Design review of a minibinder against a Halobacillus methyltransferase

A phenylalanine on a target helix was the most distinctive residue of this site, its aromatic ring set among leucines and a methionine, with polar and charged side chains nearby. The target was a methyltransferase from Halobacillus, possibly a single domain of it, and the binder was an 84-residue minibinder that faced it with its first and fifth helices.

Target sequence: MCPVTPHESLNNEKIVNLYYFLLTNIYLRKLSESMFHETSLLEATAKKRGFHLNYYKKTVHPRNPIQILILVQKSD

Starting design: SERSRALDLLRFLANMLATNKDFMRRFRRKIGSIPDPELARLLRELIEARRRGDDEAVERIAEEIARRVSISQVIKILYFLITD

Predicted starting complex, target first:
Amino acid sequence: MCPVTPHESLNNEKIVNLYYFLLTNIYLRKLSESMFHETSLLEATAKKRGFHLNYYKKTVHPRNPIQILILVQKSD
Amino acid sequence: SERSRALDLLRFLANMLATNKDFMRRFRRKIGSIPDPELARLLRELIEARRRGDDEAVERIAEEIARRVSISQVIKILYFLITD
Repeated sequence: MCPVTPHESLNNEKIVNLYYFLLTNIYLRKLSESMFHETSLLEATAKKRGFHLNYYKKTVHPRNPIQILILVQKSD
Repeated sequence: SERSRALDLLRFLANMLATNKDFMRRFRRKIGSIPDPELARLLRELIEARRRGDDEAVERIAEEIARRVSISQVIKILYFLITD
């Protein structure tokens, strides 16, 4: 029996929102990089549900800090 | 390690709630809905310790919470507290 992770109890919108929240705070240095383990679990949960989560960092302005953009792509 | 990630997340949660009035308002509204009253008490105590700057108490309470619940449960609580 595979244990149910808390990410699997969340709807897709909440998974995306949590993914954004964790990534943003990791890159702002408010959460440690060890929390990438948890963003990986969210990516795996999304894949099980038929979509891909990814992200990239974007500089909105040369003087501004990092913006995280979430890429959600439905699988076939 | 799982314990280390749980402690990191609990420190983050305490700081976020202690420094952000909007999240603290959501916490006050939602904490009574947590079905584990001892966990709810420990979370309240964690935030209070952070607000008064008692770093030793923050670590002690965070460790007590981490002994009671898994990181999966801490993440669920975090998400419950940050949503409307």

All structures were computed rather than measured, so every effect on binding is a prediction. In each round a script mutated the working design, meaning the best one so far, and the variant replaced it only if it ranked higher.

1. Leu9Ala with Tyr79His ranked lower than the starting design. On binder helix 1, Leu9 had rested against target Met35, while Tyr79 on helix 5 had met target Leu10, Lys14 and Leu18. The variant could not be placed reliably. Shrinking side chains on both helices may have cost too much nonpolar contact.

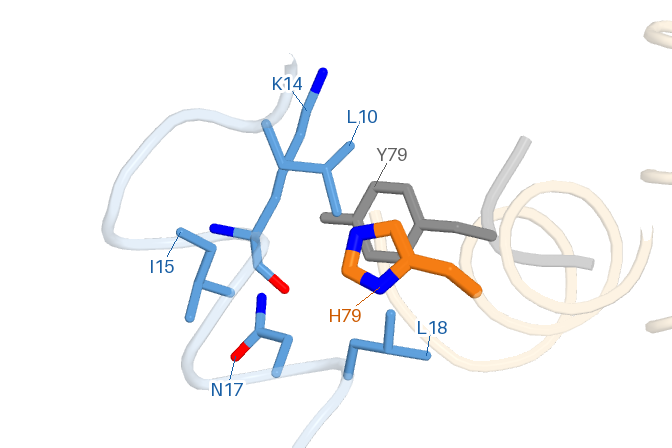
Tyr79His overlaid on the earlier pose near target Leu10, Lys14 and Leu18, with the old side chain gray, the new one orange and target residues blue. In every panel, a dashed line is a polar contact in that particular model; the text goes by what most predictions agree on, which may be fewer bonds.

2. Phe12Gln with Lys76Arg underperformed in silico, leaving the binding pose uncertain. Binder Phe12, on helix 1, had nestled among target Phe21, Asn25, Lys30 and Leu31, whereas Lys76 on helix 5 had only grazed target Pro6 and Ser9. Trading the ring for a polar amide seemed the likelier cause, though the two mutations were not separated.

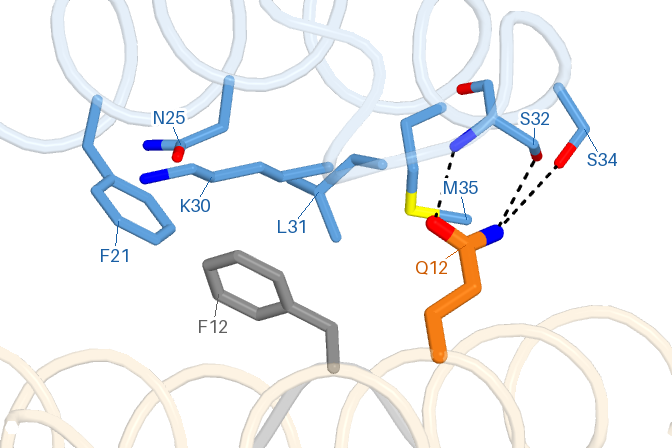
Phe12Gln beside target Phe21, Asn25, Lys30 and Leu31.

3. The calculation disfavored Ile75Ser with Lys76Ser, both on helix 5. Binder Ile75 had lain against target His7 and Glu38, and no dependable pose emerged for the variant. Two small, polar serines probably offered too little surface to bury against the target.

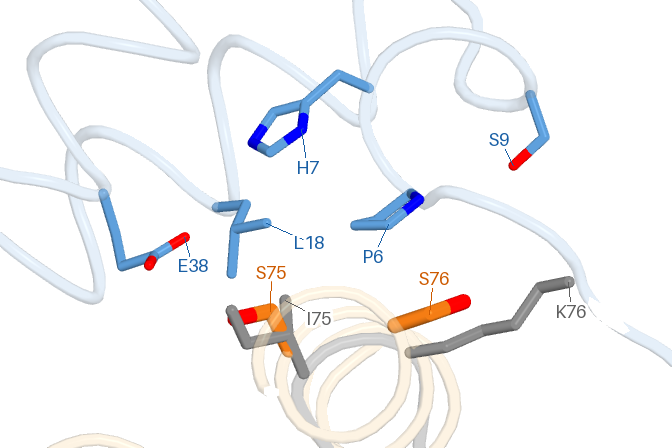
Ile75Ser and Lys76Ser with target Pro6, His7, Ser9, Leu18 and Glu38.

4. Lys76Ile ranked about level with the working design and was not kept. Where lysine had brushed target Pro6 and Ser9, isoleucine settled against the proline. The nonpolar pairing was chemically reasonable but apparently added little.

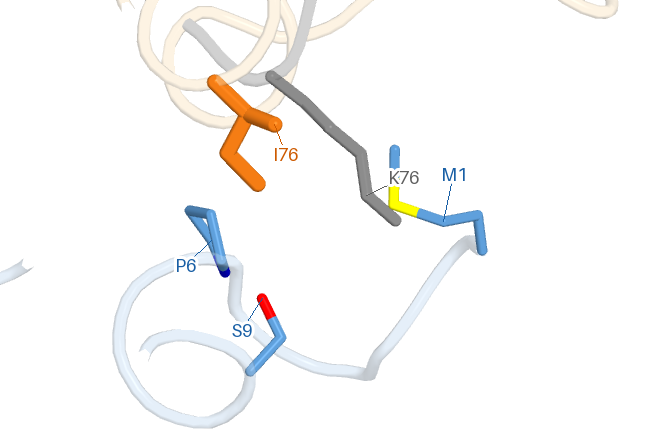
Lys76Ile near target Pro6 and Ser9.

5. Leu9Ala with Met16Glu ranked higher and became the working design. Binder Ala9 kept only a light touch on target Leu31 and Met35. Further along helix 1, Met16 had hardly reached target Phe21, but Glu16 formed a salt bridge with target Lys30. Binder Lys76 also gained a hydrogen bond to target Ser9, and binder Tyr79 a contact with target Asn17. The charge pair may have helped, as may the room freed by alanine, but neither was tested alone.

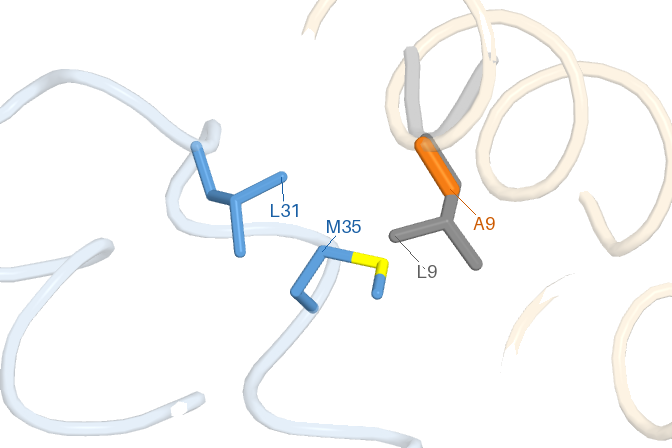
Leu9Ala next to target Leu31 and Met35.

6. Arg5Lys with Asp8Thr ranked far lower. On helix 1, binder Arg5 had lain along target Ser34, Met35 and His37, hydrogen bonding to the histidine and forming a salt bridge with target Glu38. Binder Asp8 had hydrogen bonded to the backbone and side chain of target Ser32. The variant had no trustworthy pose. Lysine kept the charge without arginine's spread of hydrogen bond donors, and threonine lacked the carboxylate, so either could have undone this network.

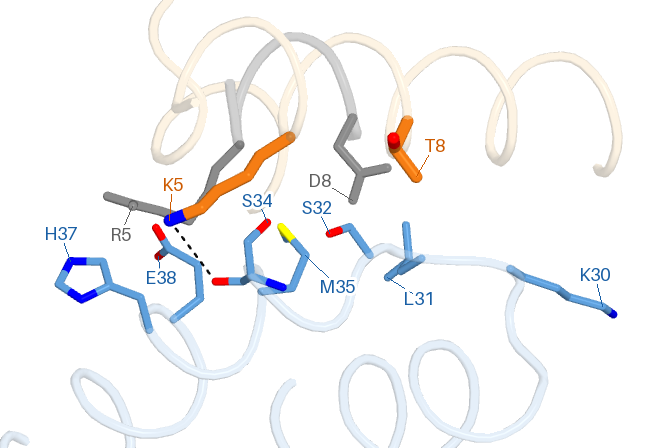
Arg5Lys and Asp8Thr with target Ser32, Ser34, Met35, His37 and Glu38.

7. Phe12Trp was strongly disfavored by the calculation. Phenylalanine had fitted among target Phe21, Asn25, Lys30 and Leu31, but with tryptophan the complex could not be modeled with confidence. This single mutation suggested that aromatic character was not enough, and that the larger indole did not suit the space.

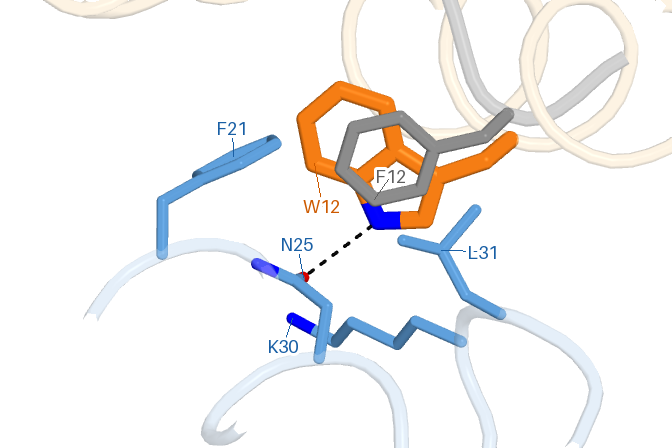
Phe12Trp among target Phe21, Asn25, Lys30 and Leu31.

8. Asp8Glu with Ile71Ala outperformed the working design in silico, and both were carried forward. The longer Glu8 kept the hydrogen bonds to target Ser32, added one to target Ser34 and lay against target Leu31 and Met35. On helix 5, Ala71 largely withdrew from target Glu38, which gained a hydrogen bond from binder Ser72. Removing a nonpolar group from beside that carboxylate may have helped. The gain came although binder Glu2 now sat near the same negative charge and binder Lys76 lost its bond to target Ser9.

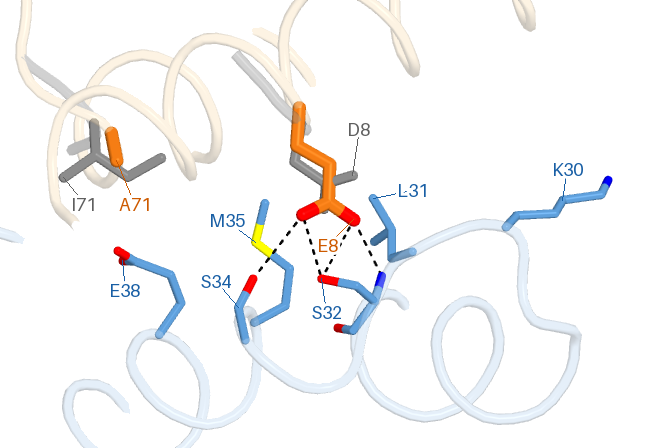
Asp8Glu and Ile71Ala with target Leu31, Ser32, Ser34, Met35 and Glu38.

9. Arg5His with Phe12Tyr underperformed by a wide margin in silico and gave no reliable pose. Histidine, shorter and mostly neutral, was unlikely to preserve the salt bridge to target Glu38. Tyrosine's hydroxyl may have fitted poorly among target Phe21, Asn25, Lys30 and Leu31. Either could have accounted for the drop.

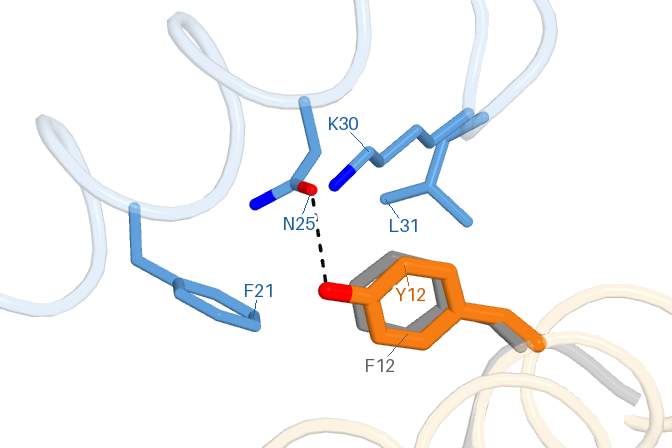
Phe12Tyr beside target Phe21, Asn25, Lys30 and Leu31.

10. Glu16Arg with Tyr79Asn left the ranking essentially unchanged and was set aside. Binder Glu16 by then only skimmed target Lys30, and arginine put a like charge beside that lysine. Binder Asn79 kept target Leu18 but exchanged target Lys14 and Asn17 for Phe21. Binder Phe12 lost target Phe21, while binder Ile75 gained target Met35. Neither replaced side chain appeared essential, although their effects might have offset each other.

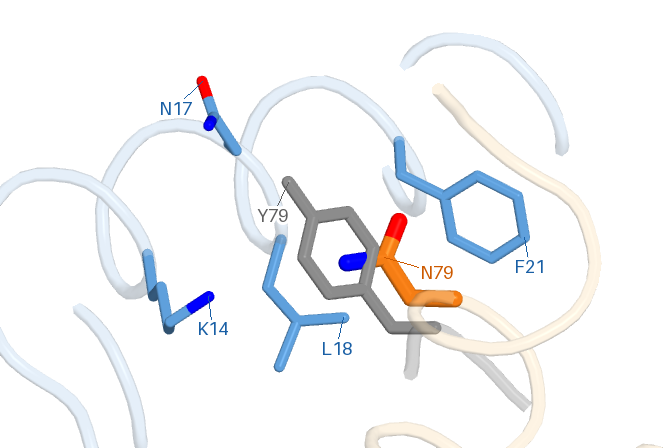
Tyr79Asn with target Lys14, Asn17, Leu18 and Phe21.

11. Glu8Asp, a reversion, ranked about the same, so glutamate stayed. Aspartate still hydrogen bonded to target Ser32 and touched Met35, but lost the bonds to target Ser34 and the Ser32 backbone. Binder Arg5 lost its bond to target His37, while helix 5 gained contact with target Met35 and Phe21. Either acid evidently served, which pointed to Ile71Ala as the likelier source of the gain in round 8.

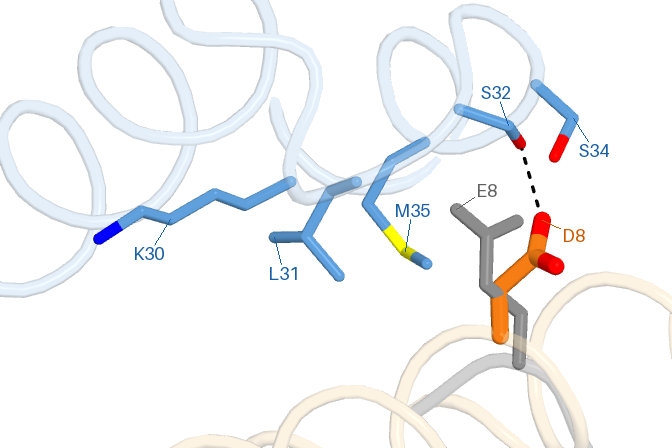
Glu8Asp near target Ser32, Ser34 and Met35.

12. Arg5Asn with Glu8Gln ranked lower. Binder Gln8 reproduced the glutamate's contacts, whereas Asn5 hydrogen bonded to target Ser34 and no longer reached target His37 or Glu38. The missing salt bridge was a plausible cause, though losing the charge at binder position 8 could also have mattered.

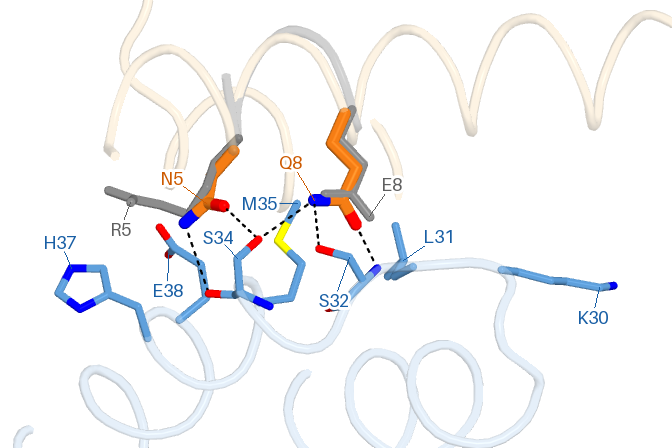
Arg5Asn and Glu8Gln with target Ser32, Ser34, Met35, His37 and Glu38.

13. Glu8Arg with Ala9Gly was disfavored by the calculation. Binder Arg8 merely leaned on target Ser32, without the hydrogen bonds that glutamate had made to target Ser32 and Ser34, consistent with replacing an acceptor by a donor. Binder Gly9, like alanine, scarcely met target Met35, but it may have loosened helix 1.

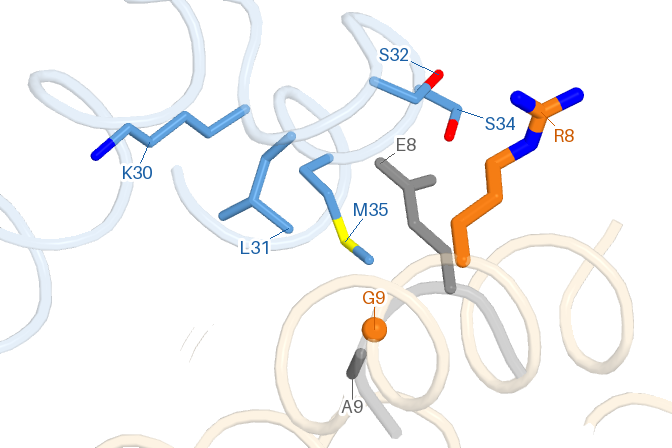
Glu8Arg and Ala9Gly beside target Leu31, Ser32, Ser34 and Met35.

14. Ser72Ala performed on a par with the working design in silico and was not adopted. This helix 5 position gave up its hydrogen bond to target Glu38 for contact with target Pro6, and binder Tyr79 reached target Phe21. The bond seemed dispensable, or the new packing made up for it.

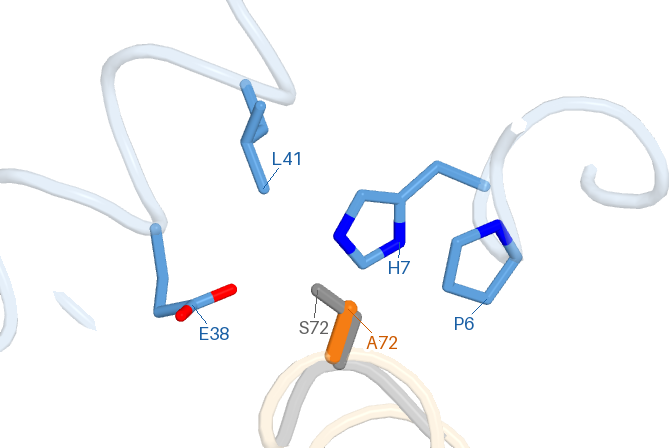
Ser72Ala with target Pro6, His7, Glu38 and Leu41.

15. The calculation favored Leu78Ala, which joined the working design. Leucine on helix 5 had pressed against target Phe21, and alanine made only glancing contact. Binder Tyr79 now met that ring, and binder Glu16 lay against target Lys30. The smaller side chain probably let its neighbors settle more closely onto the target.

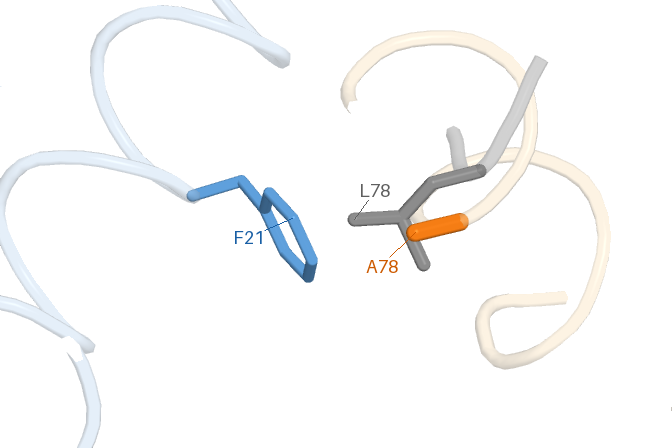
Leu78Ala next to target Phe21.

16. Glu8Trp with Lys76Arg ranked far below the new working design. Binder Trp8 touched target Ser32 but made none of glutamate's hydrogen bonds. Binder Lys76 had by then bonded to the backbone of target Pro6 and lain along target His7, Leu10 and Leu18. Arginine moved that bond to the backbone of target Thr5 and let go of Leu18. Binder Arg5, Glu16 and Ile75 lost contacts too, suggesting a broad disturbance that could not be assigned to one mutation.

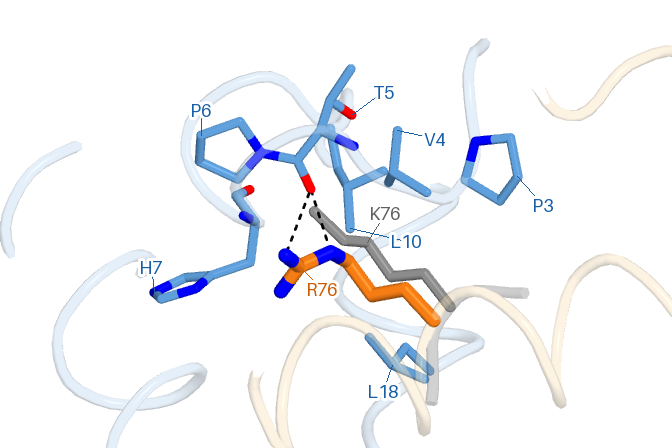
Lys76Arg with target Thr5, Pro6, His7, Leu10 and Leu18.

17. Glu8Met with Ile75Leu underperformed heavily in silico, and its placement was unresolved. Methionine had no carboxylate to offer target Ser32 and Ser34. Binder Ile75 had sat among target Leu18, Leu22, Met35 and Glu38, where leucine's different branching may have fitted less well.

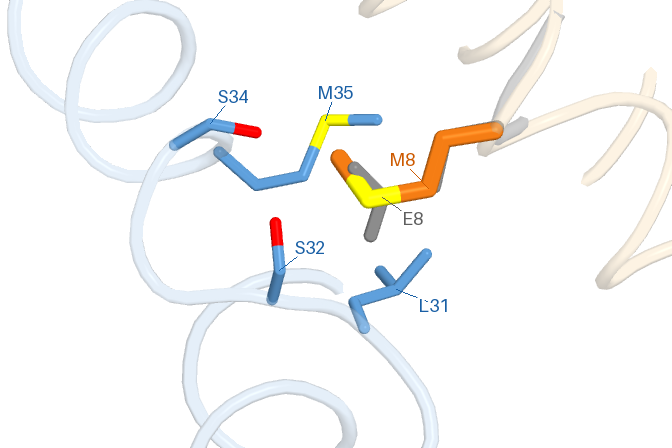
Glu8Met overlaid on the earlier pose near target Leu31, Ser32, Ser34 and Met35.

18. Leu39Val with Tyr79His made no clear difference to the ranking and was not retained. Binder position 39, on helix 3, had no consistent contact with the target before or after. Binder His79 lost target Asn17 but stayed against Leu18 and Phe21, so a smaller ring seemed adequate in this design.

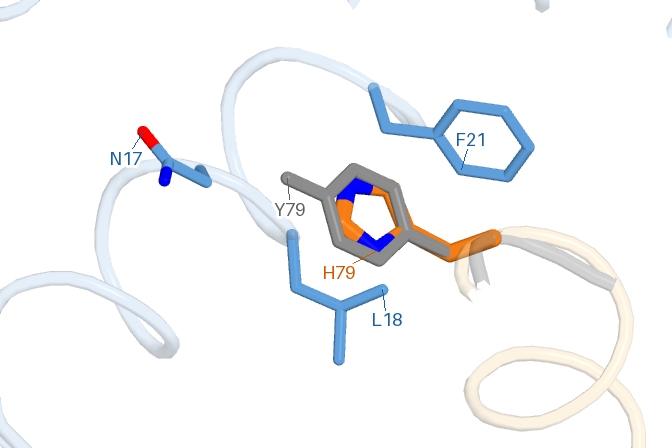
Tyr79His beside target Asn17, Leu18 and Phe21.

19. Glu8Tyr with Ile82Met ranked much lower. Binder Met82, on helix 5, met target Phe21 as isoleucine had, but binder Tyr8 kept only a contact with target Ser32 and no hydrogen bonds. Binder Ile75 also lost target Glu38, and binder Lys76 lost target Leu10 and its bond to the Pro6 backbone. The contacts cast more suspicion on the tyrosine, without isolating it.

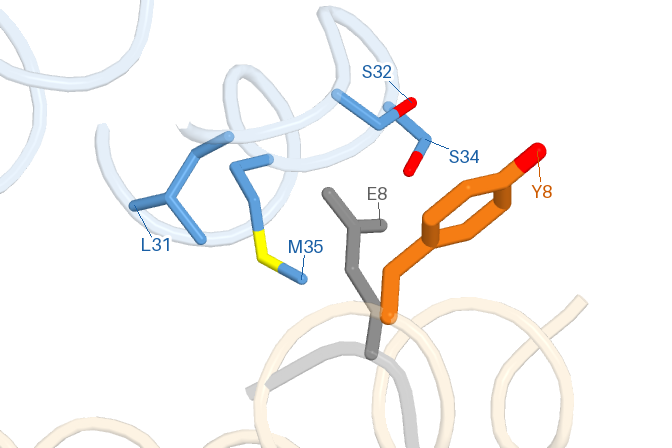
Glu8Tyr with target Leu31, Ser32, Ser34 and Met35.

The best design came from round 15 and ranked far higher than the start, with a confidently predicted interface. It carried Asp8Glu, Leu9Ala, Met16Glu, Ile71Ala and Leu78Ala.

Final design: SERSRALEALRFLANELATNKDFMRRFRRKIGSIPDPELARLLRELIEARRRGDDEAVERIAEEIARRVSASQVIKIAYFLITD

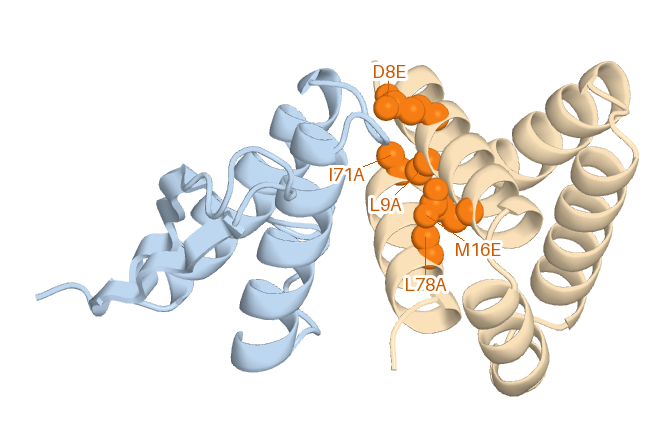
The whole final complex, with the target pale blue, the binder pale orange and side chains that differ from the start as orange spheres.

On binder helix 1, the predictions favored phenylalanine at position 12 beside target Phe21, arginine at 5 to reach target His37 and Glu38, and either acid at 8 to hydrogen bond with target Ser32. Glutamate at binder position 16 paired with target Lys30 but appeared replaceable. On helix 5, they favored isoleucine at 75 against target Leu18, Leu22 and Met35, with binder Lys76, Tyr79 and Ile82 extending the contact. Binder positions 72, 76 and 79 tolerated some substitutions, at least in certain backgrounds.

The predictions also favored small side chains next to these main contacts. Every improvement included an alanine, at binder position 9, 71 or 78, although only Leu78Ala was introduced alone. The clearest thing to avoid was tryptophan at binder position 12. On the weaker evidence of paired mutations, the calculation also disfavored glutamine or tyrosine there, any tested replacement of binder Arg5 or Ile75, and loss of the acid at position 8.